The surface that this antibody Fv covers is mostly helical, a patch of valine, leucine and phenylalanine side chains bordered by glutamates. It belongs to a phosphopantetheine-binding protein from Xenorhabdus, possibly just one domain of it. All the complexes here are modeled, and the outcomes drawn from them are predictions, not measurements.

Target: QETSFARESYVAPEGEVEEQMAALWSALLGIGQVGRHDDFFALGGHSLRAIRLINLVQQHFAVHIELSRLFRHSTLTDFSRQVLLAVLTNEFNSDELNELVSTRGENYE

Starting design: VH: EVQLVQSGAELKKPGESLKISCKASGYNFTNYWMVWVRQMPGEGLEWMGSIFILVGYIRYSLSFEGRVTFSVDKSTTTAYLQWSSLKVSDSAIYYCARRYLRRGSNNVLHPWGQGTLVTVSS VL: DIVMTQSPSSLSASVGDRVTITCRASQSIDSNLNWYQQKPGKAPKVLIYAASSLQSGIPSRFSGSGSGSHFTLTISSLQPEDFATYYCQESYRGFTLTFGQGTKVEIK

Predicted starting complex, target first:
């Protein structure tokens, strides 16, 4: 029987990118439930799986995103934000992109 | 054929809720923005807001933020516009339109739905 | 936000006339401007995108020009089916989308 602490740490994905990302992580890592604060590497992601995830993400979201983004932003919610910003990069002018990054509290790199 | 088909005309009373639909077909629903536009009787086109469906990113016009809600159902390729409490001043024709991406076609709105007439009378 | 101002608000013209409609942006938007036609009871349809590019299926009597903050839509020889309302739309901003107030072209 699982302990109650394991269940209390789960917070469901919030929003479209996190939900889609959780499905990608779940399929790649072979696990049933991915919370928004889960860390890719703590869930058993290793370097080869990280490369595979980047390829899946680039194909699924039609973006280019550097592997280093996953290493620097390894929770579901943080990496999902990186993907969201990458998707939006071509839709906004530079001052809009600066506003979006500043409002969210992290630089997009 | 690429098309947007909107739900039928609505006759409502002030204070009632309403959800109108925009069914998309003939293209990859998630790869574009969906835009909602209001046209009050005898007046021009007024942008209400946009949703980038792939990532669920929404921008509302300041005039409509807090007054309407956008949503989508990807399984039925349908976008929705919703009010929690209608006012007489919401009487208008409401259009949905697909917005091309910036790089591809300069944010062009094409196609447009046929419009949904909403009449709110006391 | 960017304010788009069209002139005139309305005009009367005869079949065969050359019609020019202007659209002014409150800031430079480069060539990021689209033009739409709306007939009574119908949804708008795109005529011109990126200031001067003619949409597929639109007659060559329609043309667009301009850049920066001043743009024109020209109908070289007005036809009976061209009596409609015309709107410009800035396509510079991604966060927002702004239409001009419209120009109604009526039978003289």
């Amino acid at each position: 029987q699982e302990t109650s602490f394991a269940r209390e740490s789960y917070v469901a994905p919030e929003g479209e990118v996190e939900e889609q990302m959780a499905a990608l992580w779940s399929a790649l890592l072979g696990i049933g439930q991915v919370g928004r604060h889960d860390d890719f590497f703590a869930l058993g992601g290793h370097s080869l799986r990280a490369i595979r995830l980047i390829n899946l993400v680039q194909q699924h979201f039609a973006v280019h995103i550097e592997l280093s983004r996953l290493f620097r932003h390894s929770t579901l919610t943080d990496f999902s934000r990186q993907v969201l910003l990458a998707v939006l990069t071509n839709e906004f002018n530079s001052d809009e992109l600066n506003e979006l990054v500043s409002t969210r509290g992290e630089n997009y790199e | 054929e690429v098309q947007l088909v909107q739900s039928g005309a609505e006759l409502k009373k002030p204070g009632e809720s309403l959800k109108i639909s925009c069914k998309a077909s003939g293209y990859n629903f998630t790869n574009y923005w969906m835009v909602w536009v209001r046209q009050m009787p005898g007046e021009g086109l007024e942008w209400m807001g946009s949703i980038f469906i792939l990532v669920g990113y929404i921008r509302y016009s300041l005039s409509f933020e807090g007054r309407v809600t956008f949503s989508v159902d990807k399984s039925t390729t349908t976008a929705y516009l919703q009010w929690s409490s209608l006012k007489v001043s919401d009487s208008a024709i409401y259009y949905c339109a697909r917005r091309y991406l910036r790089r591809g076609s300069n944010n062009v709105l094409h196609p447009w739905g046929q419009g949904t007439l909403v009449t709110v009378s006391s | 936000d960017i304010v788009m101002t069209q002139s005139p608000s309305s005009l009367s013209a005869s079949v065969g006339d050359r019609v020019t409609i202007t659209c002014r942006a409150s800031q430079s938007i480069d060539s990021n401007l689209n033009w739409y036609q709306q007939k009574p009871g119908k949804a708008p349809k795109v005529l011109i995108y990126a200031a001067s590019s003619l949409q597929s299926g639109i007659p060559s009597r329609f043309s667009g020009s301009g850049s920066g903050s001043h743009f024109t839509l020209t109908i070289s020889s007005l036809q009976p089916e061209d009596f409609a309302t015309y709107y410009c739309q800035e396509s510079y901003r991604g966060f927002t989308l702004t239409f001009g107030q419209g120009t109604k072209v009526e039978i003289k």

Numbering is sequential along each chain. H: and L: mark the binder's heavy and light chains, and unprefixed residues are the target's. Each variant is built on, and compared with, the working design, the best so far.

## Variant 1: CDR-H2 and CDR-L3

H:Phe52 rests on Val87, H:Gly56 grazes Glu16, and L:Phe95 lies against Phe92, Glu96 and Glu99, its backbone hydrogen-bonded to Glu96. What is the predicted consequence of H:Phe52Tyr, H:Gly56Ser and L:Phe95Leu together?

Result: Enhanced binding, so this becomes the working design. The tyrosine adds contact with Glu91, the serine settles against Glu16, and the leucine keeps the old contacts while reaching Leu100. L:Arg93 also gains a salt bridge to Glu99. Closer packing may explain the gain, but no single mutation can be credited.

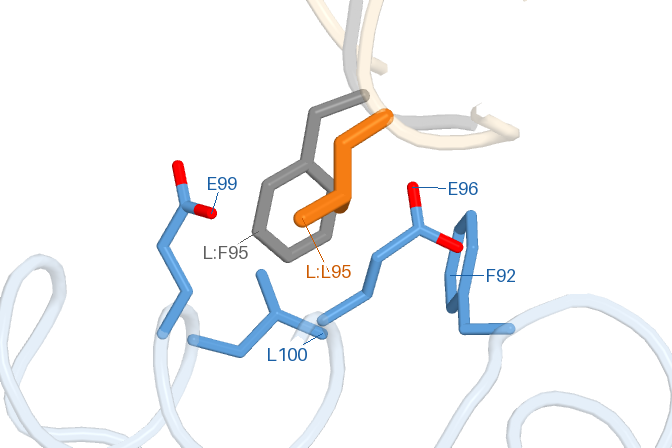
L:Phe95Leu beside Phe92, Glu96, Glu99 and Leu100, with the old side chain gray, the new one orange and target residues blue. Each close-up shows one of several predicted models, with close polar atoms joined by dashes; the discussion ignores those that don't recur across predictions.

## Variant 2: H:101

H:Leu101 packs against Glu91. Can H:Leu101Arg be made without losing predicted binding?

Result: No, binding likely drops. The arginine hydrogen-bonds to the Asn90 backbone instead of pairing with Glu91. Although H:Ser56 gains a hydrogen bond to Glu16, H:Arg102 loses its hold on Glu91 and H:Arg103 its packing on Asn90. In this pose, the new charge seems to unsettle its neighbors.

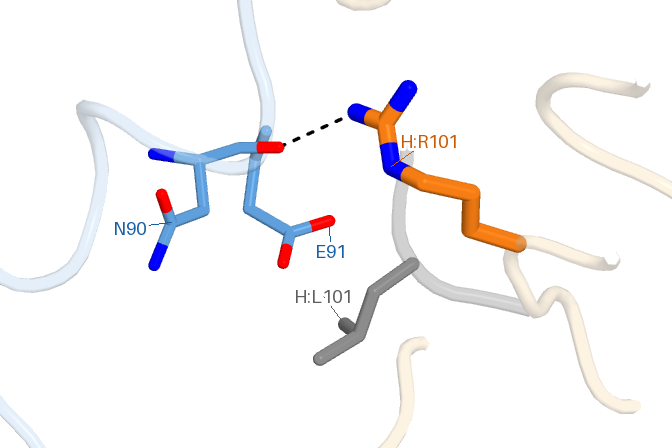
H:Leu101Arg near Asn90 and Glu91, with the old binder overlaid on the new pose.

## Variant 3: L:94

The backbone of L:Gly94 hydrogen-bonds to Glu96. After L:Gly94Arg, how well does the binder bind?

Result: Probably far less well, and the model cannot place it reliably. Arginine complements nearby glutamates in principle, but this spot may need glycine's small size or backbone freedom.

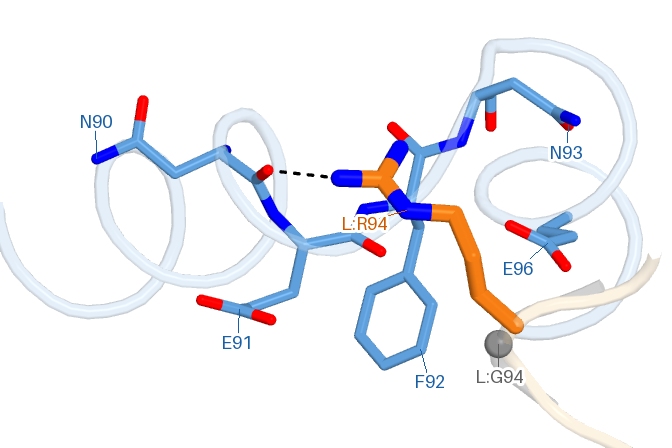
L:Gly94Arg with Asn90, Glu91, Phe92, Asn93 and Glu96.

## Variant 4: H:55, H:57 and L:95

H:Val55 touches Val17, Phe61, Leu84 and Val87, while H:Tyr57 covers Leu88 and Phe92. L:Leu95 meets Phe92, Glu96, Glu99 and Leu100. What is the outcome of combining H:Val55Ile, H:Tyr57Glu and L:Leu95Met?

Result: A large predicted reduction, with no dependable binding mode. Putting glutamate against hydrophobic residues on an acidic surface is a plausible cause, though the mutations are not separated here.

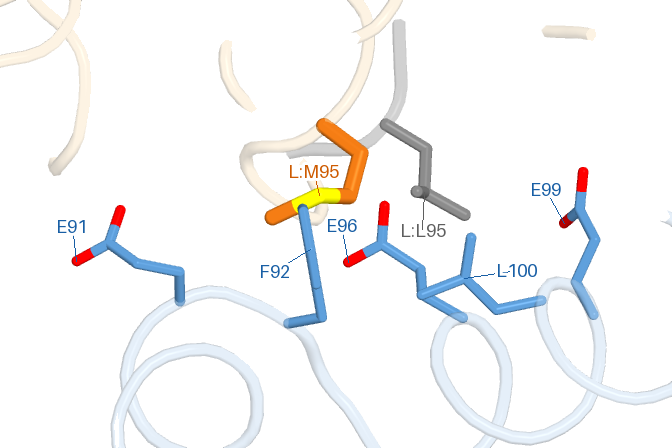
L:Leu95Met overlaid on the earlier pose, near Glu91, Phe92, Glu96, Glu99 and Leu100.

## Variant 5: H:53

H:Ile53 makes no lasting contact with the target. Is H:Ile53Pro a good or bad idea for binding?

Result: A bad one, as predicted binding falls sharply and the pose becomes uncertain. Proline restricts the backbone and may distort CDR-H2, whose neighboring residues do touch the target.

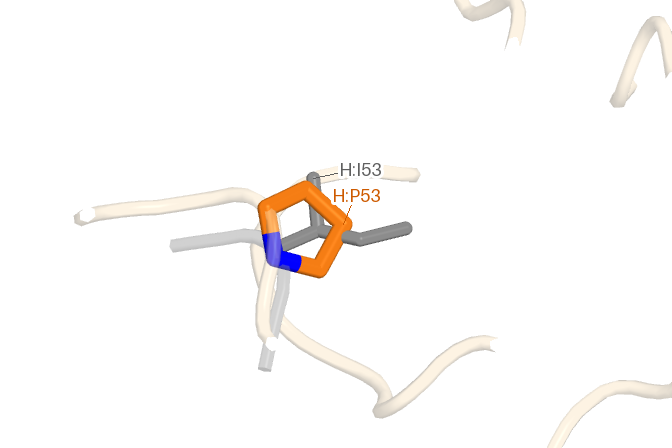
H:Ile53Pro overlaid on the earlier pose, with no target residue near enough to draw.

## Variant 6: L:94

L:Gly94 meets Glu96 through a backbone hydrogen bond. What does L:Gly94Phe mean for binding?

Result: Greatly reduced predicted binding, without a trustworthy pose. An aromatic ring fares as poorly as arginine, suggesting that bulk or lost flexibility matters more than charge.

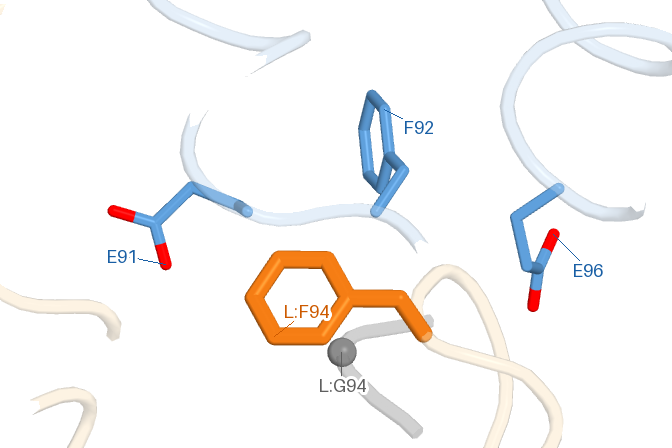
L:Gly94Phe with Glu91, Phe92 and Glu96.

## Variant 7: H:55, H:59 and H:102

H:Val55 sits among Val17, Phe61, Leu84 and Val87, and H:Arg59 lies near the target's like-charged Arg104. H:Arg102 packs on Glu91 and Asn93, with a backbone hydrogen bond to Glu91. Can H:Val55Leu, H:Arg59Lys and H:Arg102Gln be combined without costing binding?

Result: No, binding likely drops steeply, and no convincing complex emerges. Leucine branches differently from valine, and glutamine removes a positive charge near Glu91. Either might hurt, but their effects cannot be told apart from the lysine's.

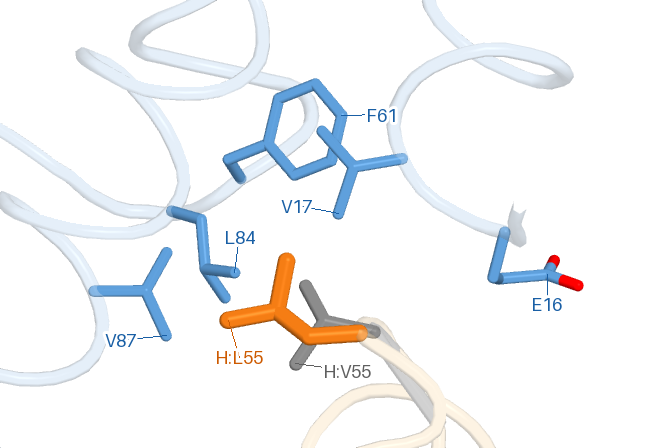
H:Val55Leu overlaid on the earlier pose, among Glu16, Val17, Phe61, Leu84 and Val87.

## Variant 8: H:55

H:Val55 occupies the hydrophobic patch of Val17, Phe61, Leu84 and Val87. How well does the binder do after H:Val55Phe alone?

Result: Probably much worse, with its placement left unresolved. Phenylalanine is suitably nonpolar, but its rigid ring is likely too large for this site.

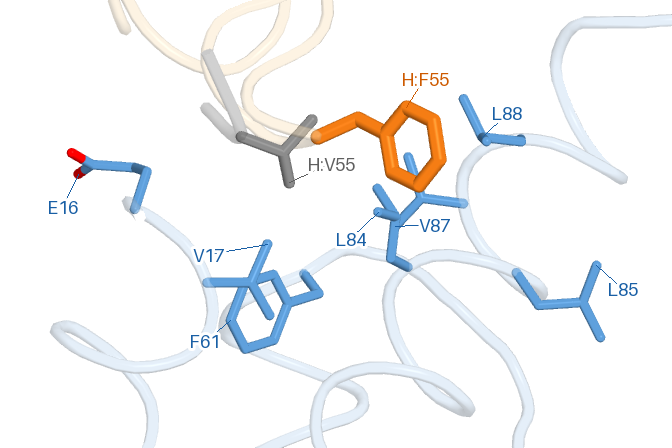
H:Val55Phe overlaid on the earlier pose, among Glu16, Val17, Phe61, Leu84, Leu85, Val87 and Leu88.

## Variant 9: H:52

H:Tyr52 lies against Val87 and Glu91. What is the outcome of H:Tyr52Arg?

Result: A reduction in predicted binding. Arginine forms a salt bridge with Glu91 but leaves Val87. Some contacts appear elsewhere, while H:Trp33 loses its packing on Glu91, H:Tyr57 leaves Phe92, and H:Leu54 loses its backbone hydrogen bond to Gln20. An ion pair apparently cannot replace the ring's packing.

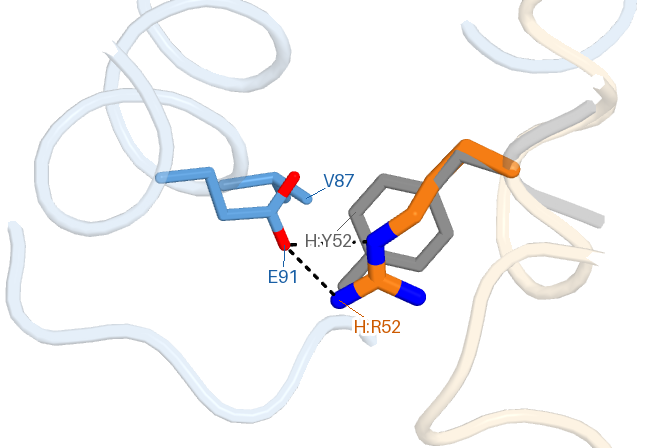
H:Tyr52Arg with Val87 and Glu91.

## Variant 10: H:55

H:Val55 contacts Val17, Phe61, Leu84 and Val87. Is H:Val55Ile, on its own, a good or bad idea?

Result: A good one, as predicted affinity rises, and this becomes the working design. Isoleucine keeps Val17 and Phe61 but loses Leu84 and Val87, and H:Tyr52 leaves Glu91, so the contacts do not explain the gain. Perhaps one extra carbon on the same beta-branched shape fits more snugly. The loss in variant 4 therefore probably involves its other mutations.

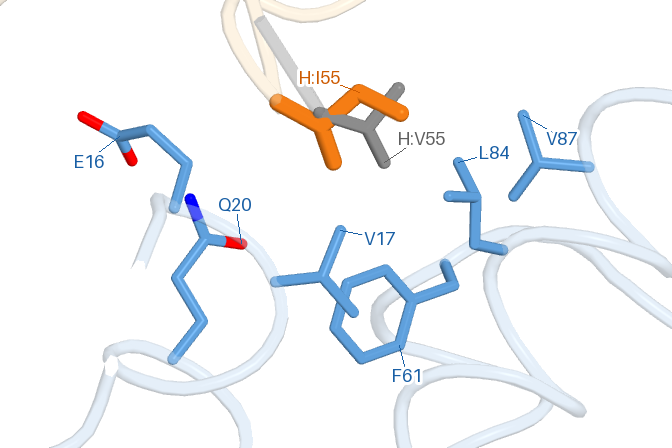
H:Val55Ile among Glu16, Val17, Gln20, Phe61, Leu84 and Val87.

## Variant 11: H:100

H:Tyr100, in CDR-H3, has no persistent target contact. What is the consequence of H:Tyr100Gly?

Result: Enhanced predicted binding, and the mutation joins the working design. Glycine makes no steady contact either. H:Ile55 now reaches Val87, while L:Tyr92 loses a backbone hydrogen bond to Asn93. The benefit seems indirect, perhaps from letting the loop settle differently.

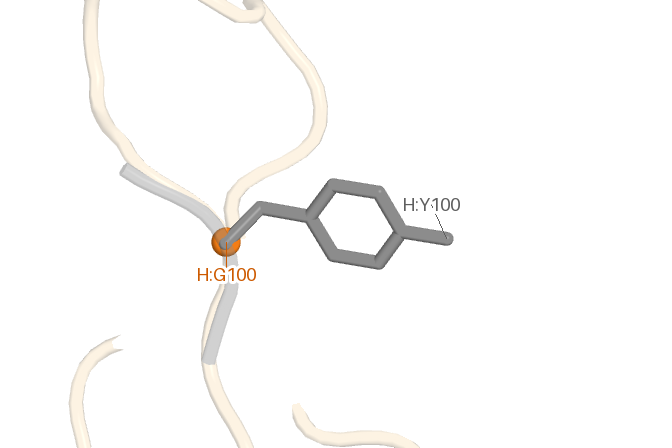
H:Tyr100Gly, with no target residue near enough to draw.

## Variant 12: H:28

H:Asn28, in CDR-H1, does not regularly touch the target. Can H:Asn28Ile be made without losing binding?

Result: Yes, binding should hold steady. Isoleucine also stays clear of the target, which likely explains the indifference. The mutation is not carried forward.

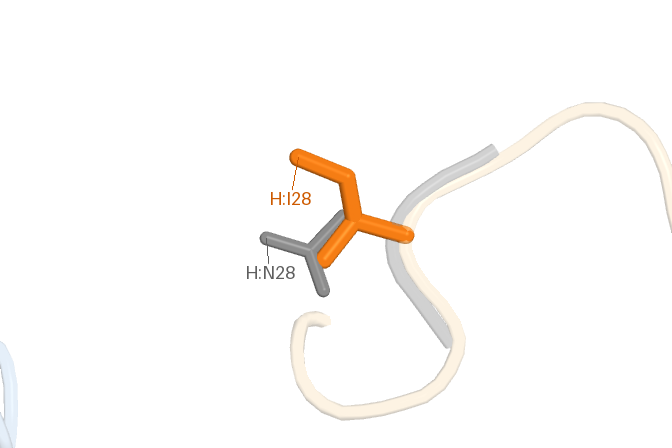
H:Asn28Ile, with no target residue within drawing range.

## Variant 13: H:28, H:101 and L:97

H:Leu101 rests on Glu91, while H:Asn28 and L:Leu97 lack steady contacts. After H:Asn28Ile, H:Leu101Arg and L:Leu97Ile, how well does the binder bind?

Result: Probably about as well as before, so the working design stays. The pose shifts, and H:Arg101 now pairs with Glu91 and hydrogen-bonds to the backbones of Phe61 and Ala62. H:Ile28 meets His60, other CDR-H1 residues gain contacts, and L:Ile97 remains unengaged. However, H:Trp33 loses Glu91 and H:Tyr52 loses Val87, so gains and losses appear to cancel.

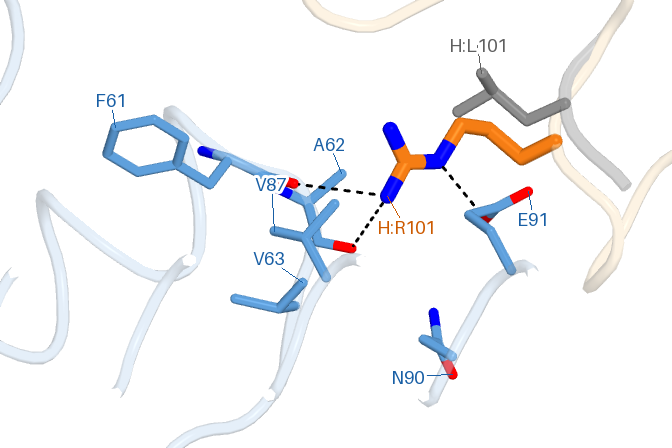
H:Leu101Arg with Phe61, Ala62, Val63, Val87, Asn90 and Glu91.

## Variant 14: L:94

L:Gly94 still hydrogen-bonds to Glu96 through its backbone. What is the outcome of L:Gly94Arg now that the working design carries H:Ile55 and H:Gly100?

Result: A predicted reduction. This time a pose emerges, in which arginine keeps the backbone bond, packs on Glu91 and Phe92, and forms a salt bridge to Glu91. H:Arg99 loses its own bridge to Glu91, and H:Arg103 its packing on Asn90. The bulky newcomer seems to displace an existing partner.

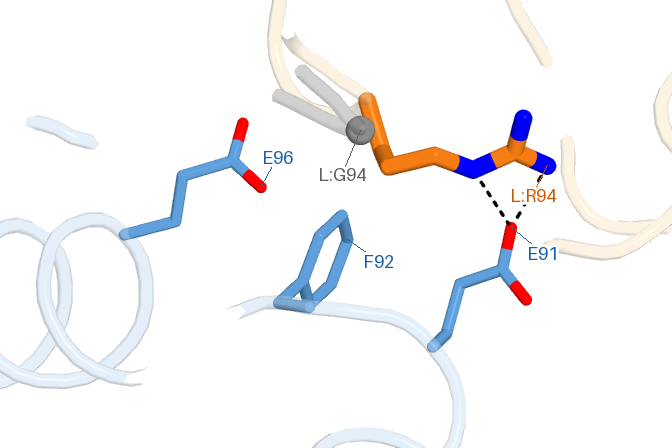
L:Gly94Arg beside Glu91, Phe92 and Glu96.

## Variant 15: H:30, H:107 and L:94

H:Thr30 and H:Asn107 have no steady target contacts, and L:Gly94 has its backbone bond to Glu96. Is combining H:Thr30Ala, H:Asn107Asp and L:Gly94Arg a good or bad idea?

Result: A bad one, since predicted binding drops. Neither new heavy-chain residue engages the target. L:Arg94 again pairs with Glu91 while H:Arg99 loses that bridge, and L:Arg93 loses its bridge to Glu96. The resemblance to variant 14 points to the arginine.

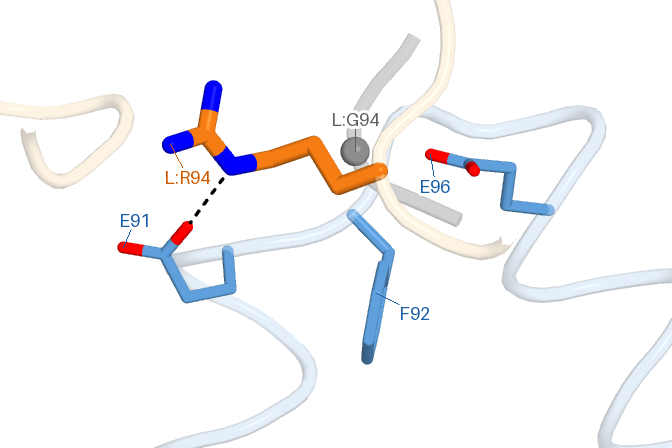
L:Gly94Arg in the combined variant, with Glu91, Phe92 and Glu96.

## Variant 16: H:52

H:Tyr52 packs against Val87. What does H:Tyr52Gln do to binding?

Result: Predicted binding is greatly reduced. Glutamine only brushes Val87 and Glu91, and H:Arg102 loses its backbone bond to Glu91 and its contact with Asn93. A flexible polar side chain seems a poor substitute for the ring's broad face.

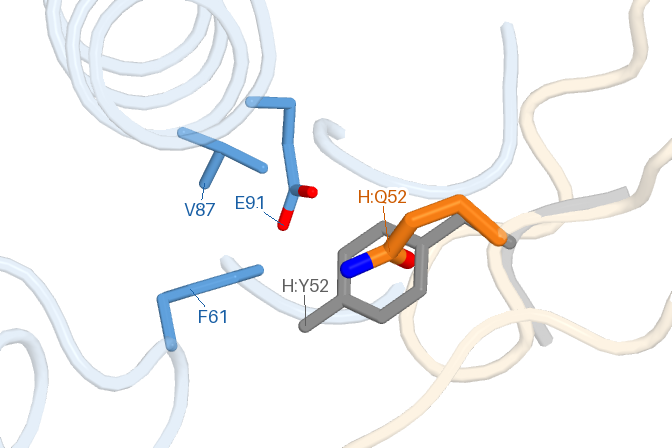
H:Tyr52Gln with Phe61, Val87 and Glu91.

## Variant 17: H:52

The ring of H:Tyr52 lies on Val87. Can H:Tyr52Val be made without losing binding?

Result: No, binding likely drops. The pose shifts and valine touches Phe92 instead. CDR-H1 gains contacts with Glu16, Gln20 and His60, but H:Leu54 loses Gln20 and Phe61, and H:Trp33 its hydrogen bond to Glu91. Being hydrophobic is apparently not enough without the ring's reach.

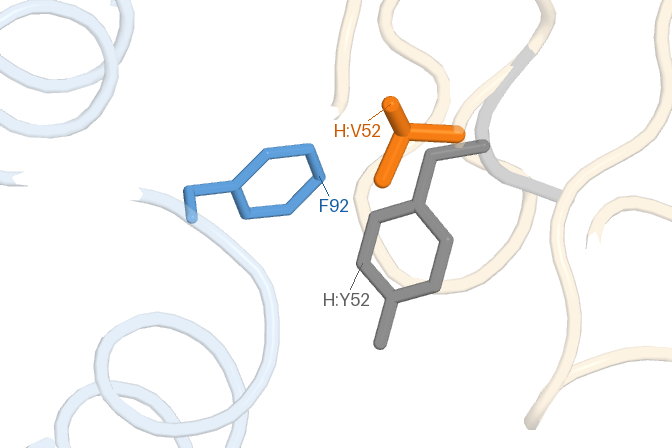
H:Tyr52Val near Phe92, with the old binder overlaid on the new pose.

## What the target asks of a binder

The best design is variant 11, carrying H:Phe52Tyr, H:Val55Ile, H:Gly56Ser, H:Tyr100Gly and L:Phe95Leu. It is predicted to bind far better than the starting design, with a confidently modeled interface.

Final design: VH: EVQLVQSGAELKKPGESLKISCKASGYNFTNYWMVWVRQMPGEGLEWMGSIYILISYIRYSLSFEGRVTFSVDKSTTTAYLQWSSLKVSDSAIYYCARRGLRRGSNNVLHPWGQGTLVTVSS VL: DIVMTQSPSSLSASVGDRVTITCRASQSIDSNLNWYQQKPGKAPKVLIYAASSLQSGIPSRFSGSGSGSHFTLTISSLQPEDFATYYCQESYRGLTLTFGQGTKVEIK

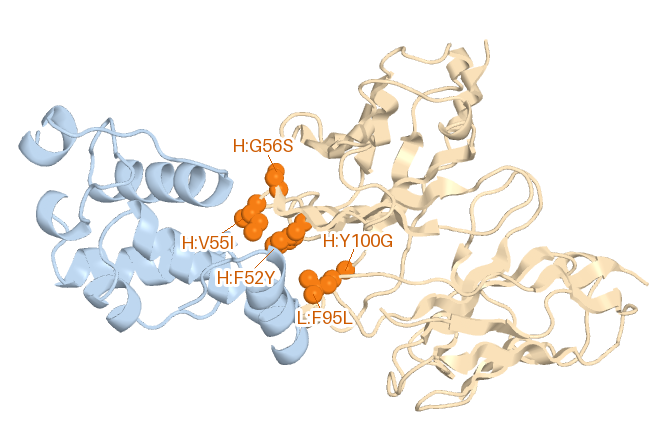
The final complex, with the target pale blue, the binder pale orange and side chains that differ from the start as orange spheres.

On the hydrophobic patch, the predictions favor closely fitted CDR-H2 side chains. These are an aromatic ring at H:52 over Val87 and a modest beta-branched residue at H:55, preferably isoleucine, against Val17, Phe61 and Val87. H:Leu54 on Phe61 and H:Tyr57 on Leu88 and Phe92 complete the cover, though neither is tested alone.

Around the acidic border, the favored design keeps its existing partners. H:Trp33, H:Arg99, H:Leu101 and H:Arg102 surround Glu91, H:Lys74 pairs with Glu16, and L:Arg93 with Glu96 and Glu99. L:Leu95 packs on Phe92 and Leu100. Glycine is preferred at L:94, whose backbone bonds to Glu96, and over tyrosine at H:100.

The predictions argue against bulk at L:94, phenylalanine at H:55, proline at H:53 and giving up the ring at H:52. They also give no reward for further arginines around Glu91, where each new salt bridge comes with the loss of existing contacts.